# Mutating a nanobody against an archaeal protein

The target is an archaeal mannose-6-phosphate isomerase type II C-terminal domain-containing protein.

Target sequence: MKIIDKPWGREISLFNNGHVRAKIIEINPGQKLSLQYHNKKIEFLAWIDGSGEIILGNKKRAYNKDTDNKGVMIFPKTRHRFMSTKTEKVRYLELSVGSDLDIIRIEDNYGRINE

Starting nanobody, numbered sequentially along the chain: QVQLVESGGGLVQAGGSLRLSCAASGRLDNVEAMGWFRQAQGKEREFVATIFWLDGYTYYTNSVKGRFTISRDDATNTVYLQMNSLKPEDTAIYYCAALLSNEDVTVSRASHYDYWGQGTQVTVSS

Predicted starting complex, target first:
């Protein structure tokens, strides 16, 4: 297993052959990933535990022990963002097919200075 | 392959308005987004606003939210920047830029844009 630390938490790589990836995304309390989309990459996201939300298109969906936590597909060109809640970390399983470089970032809270 | 021509700059008093235009021509079939950047004297070029080609989604730098509006006219391939409530600190050369479909890009980073106009001067006097 390969662990990659991020400003918002960490990624735990479970499998990666360059085309297909499986990883656990851990998001520290009060943190959020970039708002982004992919032109060709397809993703599947499933909640593991904790408390979080996602933006998917123009909708927001909560994930916690009390919600219907069926996984979601994230299709190409769909804007999305993964988040924890203010008080609790969250873990998601992410499966994806396509290039890791296929990212158009719209908003990124962790870029340093206004770039 | 893509040509961008800005117009609409000029001198305006603080509190006033200007509308910038960016006429795009050439091969536009793989444009991901169009944006406006600005460069004040002695400063680096900074992001102002972007409009996405697919669905018209817009994104702005914080200092211009509520004052500036980016839009486009699909019939003429023209992107506009309506600038209201102008301040002296908005004084800059304003550049139109085109972002082509590519990998690992961030819309607020000037170095990720593929084509640039020549710029139009906006001067806001107090």
């Amino acid at each position: 297993m390969k662990i990659i630390d991020k400003p918002w938490g960490r990624e735990i790589s479970l499998f990666n052959n360059g085309h297909v990836r499986a990883k656990i995304i851990e998001i520290n309390p009060g943190q959020k990933l970039s708002l982004q989309y992919h032109n060709k990459k397809i993703e599947f996201l499933a909640w593991i535990d904790g408390s979080g939300e996602i933006i998917l298109g123009n909708k927001k969906r909560a994930y916690n022990k009390d919600t219907d936590n069926k996984g979601v597909m994230i299709f190409p060109k769909t804007r999305h963002r993964f988040m924890s809640t203010k008080t609790e970390k969250v873990r998601y399983l992410e499966l994806s097919v396509g290039s890791d470089l296929d990212i158009i970032r719209i908003e990124d809270n962790y870029g340093r200075i206004n770039e | 392959q893509v040509q961008l021509v800005e117009s609409g700059g000029g001198l305006v008093q603080a509190g006033g308005s200007l509308r910038l235009s960016c006429a795009a021509s050439g091969r536009l079939d793989n444009v991901e987004a169009m944006g406006w950047f600005r460069q004040a004297q002695g400063k680096e070029r900074e992001f102002v606003a972007t409009i996405f080609w697919l669905d018209g989604y817009t994104y702005y730098t914080n200092s211009v939210k509520g004052r500036f509006t980016i839009s486009r006219d699909d019939a003429t391939n023209t992107v506009y920047l309506q600038m209201n409530s102008l301040k002296p600190e908005d004084t800059a050369i304003y550049y139109c830029a085109a972002l082509l479909s590519n990998e690992d890009v961030t819309v607020s980073r000037a170095s990720h844009y593929d084509y640039w106009g020549q710029g139009t001067q906006v001067t806001v006097s107090s």

All structures and outcomes described here are computed predictions, with no laboratory measurement behind them.

## 1. What does Phe52→Val do?

The binder's Phe52, in CDR2, rests against target Tyr37 and Ile106. The mutation is predicted to be strongly deleterious, so the starting design remains the template, the best design so far. The model cannot place the variant reliably, probably because valine is too small to cover this hydrophobic patch.

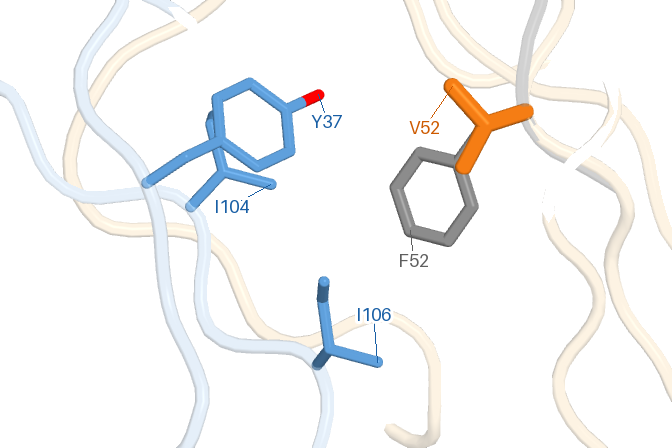
Phe52→Val laid onto the template's pose near target Tyr37, Ile104 and Ile106, with the old side chain gray, the new one orange and target residues blue. These views use one predicted model apiece and draw its polar contacts as dashes; the description keeps to bonds found in a majority of the models.

## 2. How does Ser108→Gly + Ala110→Pro fare?

Neither CDR3 residue makes steady contact with the target. The variant ranks higher and becomes the template. The new residues make no lasting contact either, so contacts do not explain the gain. Flexible glycine and rigid proline may together favor a suitable loop shape.

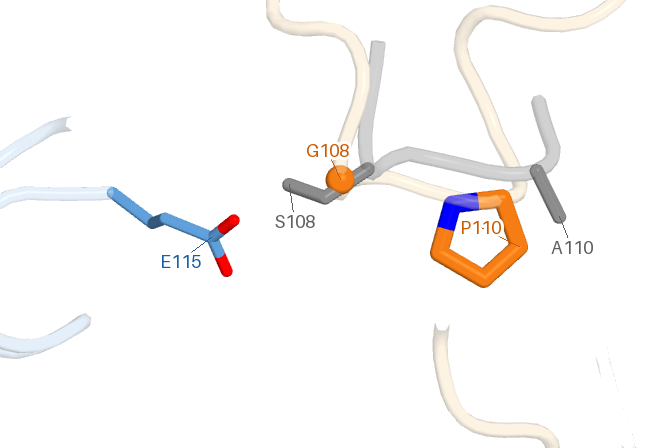
Ser108→Gly + Ala110→Pro, shown with target Glu115.

## 3. What comes of Glu103→Gln + Asp104→Leu?

In CDR3, Glu103 touches target Leu101, while Asp104 forms backbone hydrogen bonds with target Leu101 and Ile103 and a salt bridge with target Arg105. The pair is predicted to be neutral and is not kept. The backbone bonds survive and both new residues touch Leu101, perhaps offsetting the loss of the salt bridge and of binder Glu32's packing against target Tyr37.

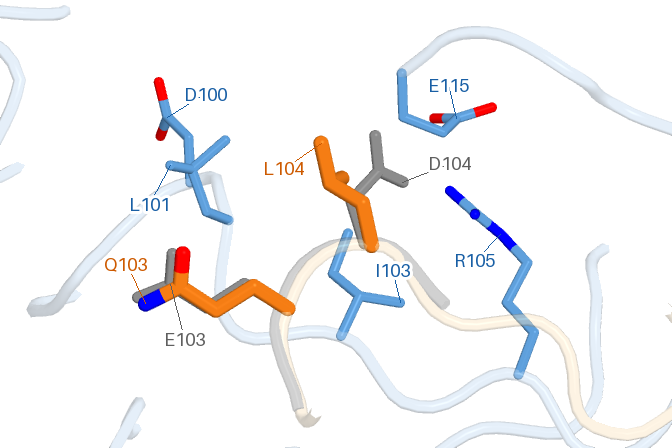
Glu103→Gln + Asp104→Leu, with target Leu101, Ile103 and Arg105.

## 4. What happens with Glu32→Asp + Leu54→Phe?

Glu32, in CDR1, hydrogen-bonds to target Tyr37 and Asn39 and lies against Tyr37 and Ile104. Leu54, in CDR2, touches target Lys77. This variant is a poorer predicted binder, and the template stands.

Asp32 keeps the Tyr37 bond and gains a salt bridge with Lys77 but loses Asn39 and Ile104, while Phe54 meets Tyr37 and Lys77. The pose shifts, rearranging contacts elsewhere. Aspartate's shorter reach may be responsible, though this pair alone cannot show it.

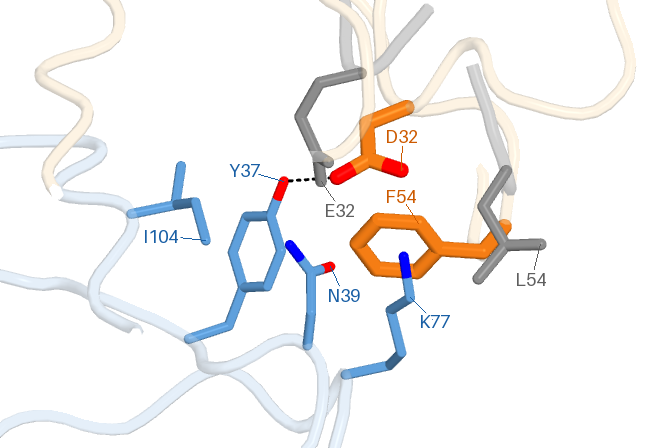
Glu32→Asp + Leu54→Phe among target Tyr37, Asn39, Lys77 and Ile104.

## 5. Where does Asp104→Gly + Val107→Ile rank?

Binder Asp104 bonds to the backbone of target Leu101 and Ile103 and pairs with Arg105. Binder Val107 bonds to the Arg105 backbone and touches target Ile106. The variant ranks far below the template and is dropped. No dependable pose emerges: glycine may loosen this strand-like stretch of CDR3, isoleucine may crowd it, or both.

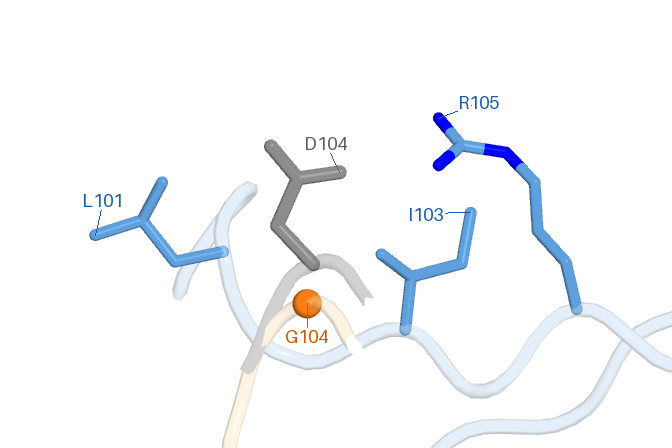
Asp104→Gly beside target Leu101, Ile103 and Arg105.

## 6. What is the effect of Tyr59→Asp?

Tyr59, in CDR2, lies against target Ile106 and Glu107. By the model, the variant is much less likely to bind, so tyrosine stays. The variant's placement is uncertain, but aspartate plausibly leaves Ile106 uncovered and brings a repelling negative charge near Glu107.

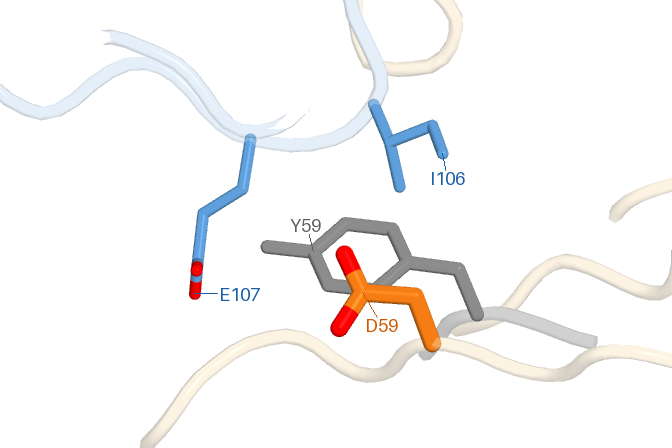
Tyr59→Asp, with target Ile106 and Glu107.

## 7. How does Phe52→Trp + Asp104→Glu compare?

Binder Phe52 covers target Tyr37 and Ile106, and binder Asp104 supplies backbone bonds and the salt bridge to target Arg105. The variant is a far poorer predicted binder and is set aside.

Trp52 keeps both contacts and hydrogen-bonds to Tyr37. Glu104 keeps the backbone bonds and touches target Leu101 but lacks the salt bridge. Meanwhile, binder Glu32 loses target Asn39 and Ile104, and binder Leu54 loses target Lys77. Since variant 3 tolerates losing the salt bridge, the likelier cause is the larger ring displacing its neighbors.

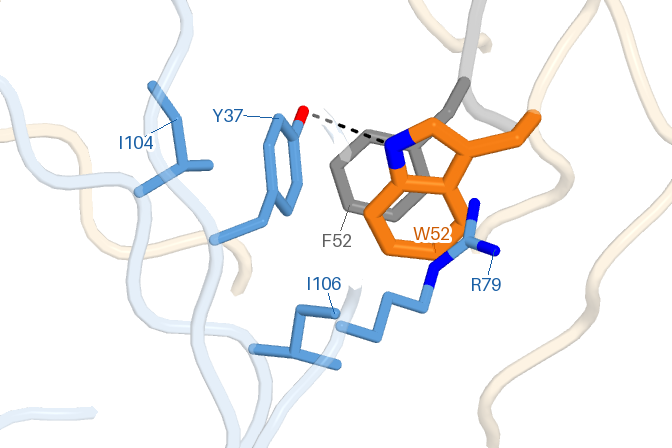
Phe52→Trp among target Tyr37, Arg79, Ile104 and Ile106.

## 8. What does Val107→Met change?

Binder Val107 pairs with the backbone of target Arg105 and sits against Ile106. Methionine is predicted to be highly deleterious, and valine is retained. The model finds no convincing complex, suggesting that the site needs a compact side chain, with valine's preference for strands perhaps helping too.

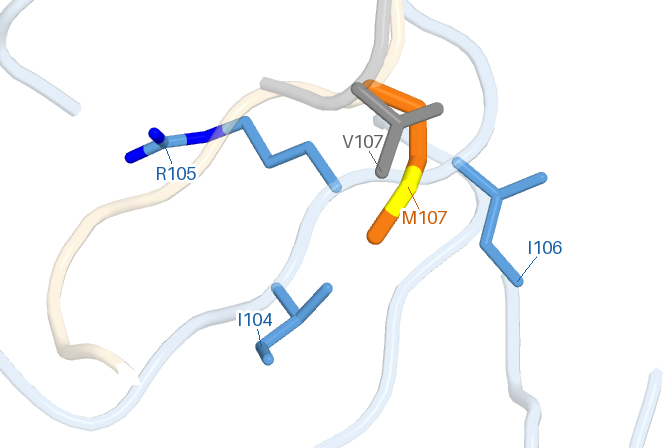
Val107→Met beside target Ile104, Arg105 and Ile106.

## 9. What follows from Glu103→Asp + Arg109→Pro?

In CDR3, Glu103 touches target Leu101 and Arg109 forms a salt bridge with target Glu115. The variant ranks much lower, leaving the template unchanged. Asp103 still touches Leu101, while Pro109 exchanges Glu115 for target Ile113. A proline next to binder Pro110 may strain the loop, though the shorter acid at 103 could also contribute.

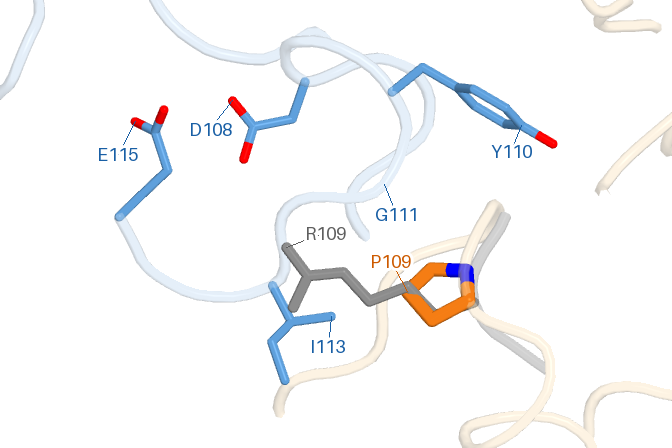
Arg109→Pro, with target Asp108, Tyr110, Ile113 and Glu115.

## 10. How does the model judge Ser101→Arg + Glu103→Leu?

Binder Ser101, in CDR3, has no steady target partner, and binder Glu103 touches target Leu101. The pair is predicted to be beneficial and joins the template. Arg101 also lacks a steady partner, but Leu103 contacts both target Leu101 and Asp102. Leucine may suit the hydrophobic neighbor while removing repulsion from the acidic one, although neither mutation is tested alone.

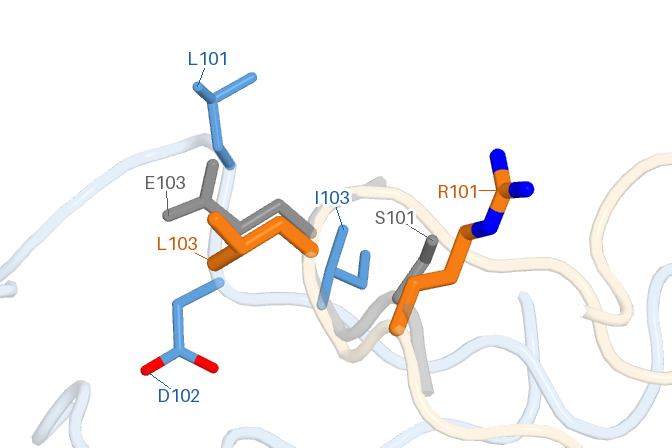
Ser101→Arg + Glu103→Leu, with target Leu101, Asp102 and Ile103.

## 11. What about Thr106→Val + Arg109→His?

In the current template's CDR3, Thr106 touches target Arg105 and Ile113, and Arg109 touches target Arg112, Ile113 and Glu115. The variant ranks about level with the template and is not adopted. Val106 retains only Arg105, His109 has no steady contact, and binder Asp104 loses its salt bridge. These lost contacts therefore seem to contribute little.

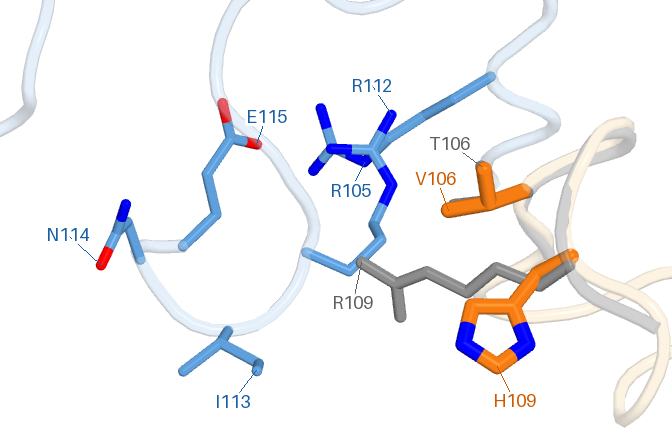
Thr106→Val + Arg109→His, with target Arg105, Arg112, Ile113 and Glu115.

## 12. How does Tyr57→Leu + Val107→Pro turn out?

Tyr57, in CDR2, leans on target Arg79 and Ile106, while binder Val107 touches Ile106 and bonds to target Arg105's backbone. The model makes this variant far less likely to bind, and it is discarded. It has no trustworthy pose. Proline lacks the amide hydrogen used in strand pairing and leucine lacks tyrosine's flat face, so either could be responsible.

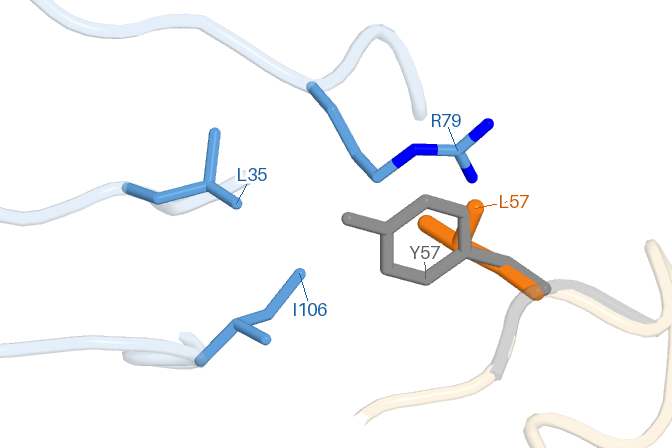
Tyr57→Leu laid onto the template's pose near target Leu35, Arg79 and Ile106.

## 13. What results from Tyr57→Ser + Thr106→Arg?

Binder Tyr57 contacts target Arg79 and Ile106, and binder Thr106 contacts target Arg105 and Ile113. Together the mutations are predicted to be severely deleterious, and neither is kept. The model settles on no clear arrangement. Serine may leave a gap where the ring was, and arginine may be repelled by Arg105.

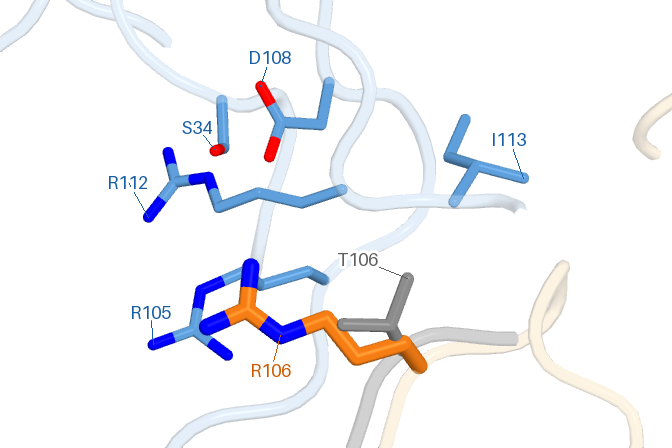
Thr106→Arg laid onto the template's pose near target Arg105, Arg112 and Ile113.

## 14. What does Leu54→Phe do alone?

Binder Leu54 touches target Lys77. The variant is a better predicted binder and becomes the template. Phe54 reaches target Tyr37 as well as Lys77, and binder Tyr59 gains a hydrogen bond to target Glu107. The broader ring probably extends the aromatic packing around Tyr37. This points to Glu32→Asp as the liability in variant 4, although the template has since changed.

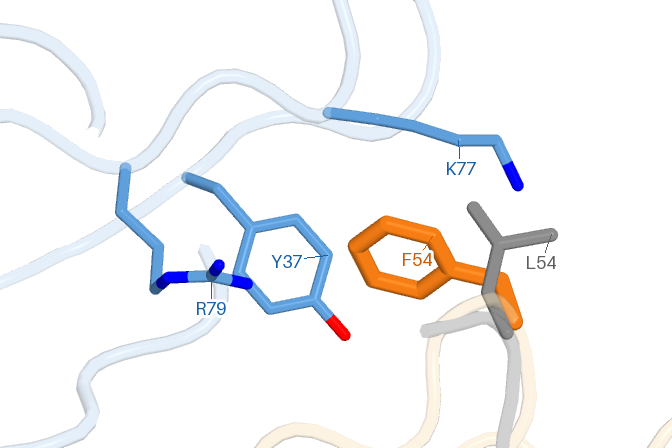
Leu54→Phe beside target Tyr37, Lys77 and Arg79.

## 15. Where does Tyr57→Leu + Gly108→Phe land?

Binder Tyr57 rests on target Arg79 and Ile106, while binder Gly108 only grazes target Glu115. The variant ranks far lower, so the template holds. Its position on the target is unresolved. Every variant lacking Tyr57 fares badly, which suggests the ring matters, but each carries a second mutation. Here, bulky Phe108 could also distort CDR3.

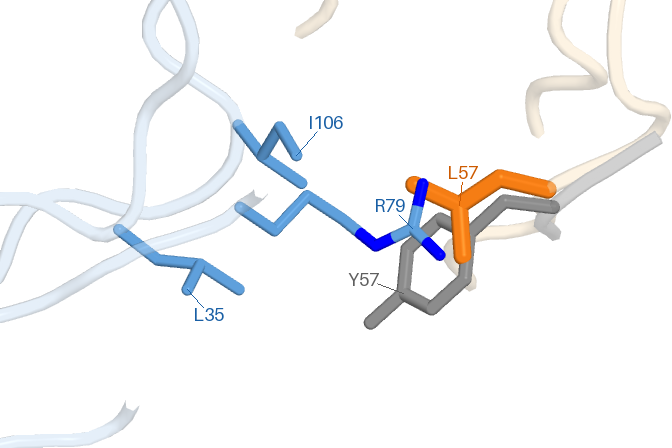
Tyr57→Leu overlaid on the template's pose, with target Leu35, Arg79 and Ile106.

## What does this target want from a binder?

The best design is variant 14, which carries Leu54→Phe + Ser101→Arg + Glu103→Leu + Ser108→Gly + Ala110→Pro. It ranks far above the start, and its interface is confidently predicted.

Final sequence: QVQLVESGGGLVQAGGSLRLSCAASGRLDNVEAMGWFRQAQGKEREFVATIFWFDGYTYYTNSVKGRFTISRDDATNTVYLQMNSLKPEDTAIYYCAALLRNLDVTVGRPSHYDYWGQGTQVTVSS

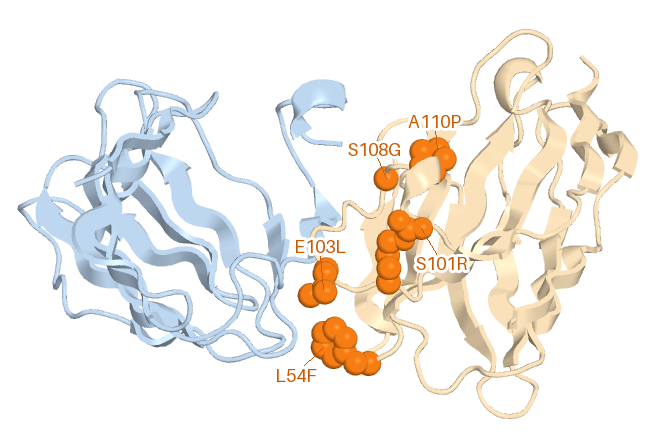
The final complex, with the target pale blue, the binder pale orange and side chains that differ from the start as orange spheres.

The predictions favor an aromatic CDR2, with Phe52, Phe54, Tyr57 and Tyr59 spread over target Tyr37, Lys77, Arg79, Ile106 and Glu107. Binder Asp55, never varied, adds a salt bridge to Arg79. At binder position 32, glutamate's length appears useful for reaching both Tyr37 and Asn39 on the target.

They also favor a CDR3 whose residues 104, 105 and 107 pair with the backbone of target Leu101, Ile103 and Arg105. In the binder, compact valine suits position 107, and Gly108 with Pro110, like Arg101 with Leu103, helps as a pair. The Asp104 salt bridge and the Arg109 contacts look dispensable.

The model disfavors valine at binder position 52, aspartate at 59 and methionine at 107. Paired mutations also caution, less firmly, against enlarging Phe52, shortening Glu32, removing the Tyr57 ring, or placing glycine at 104, arginine at 106 or proline at 107 or 109.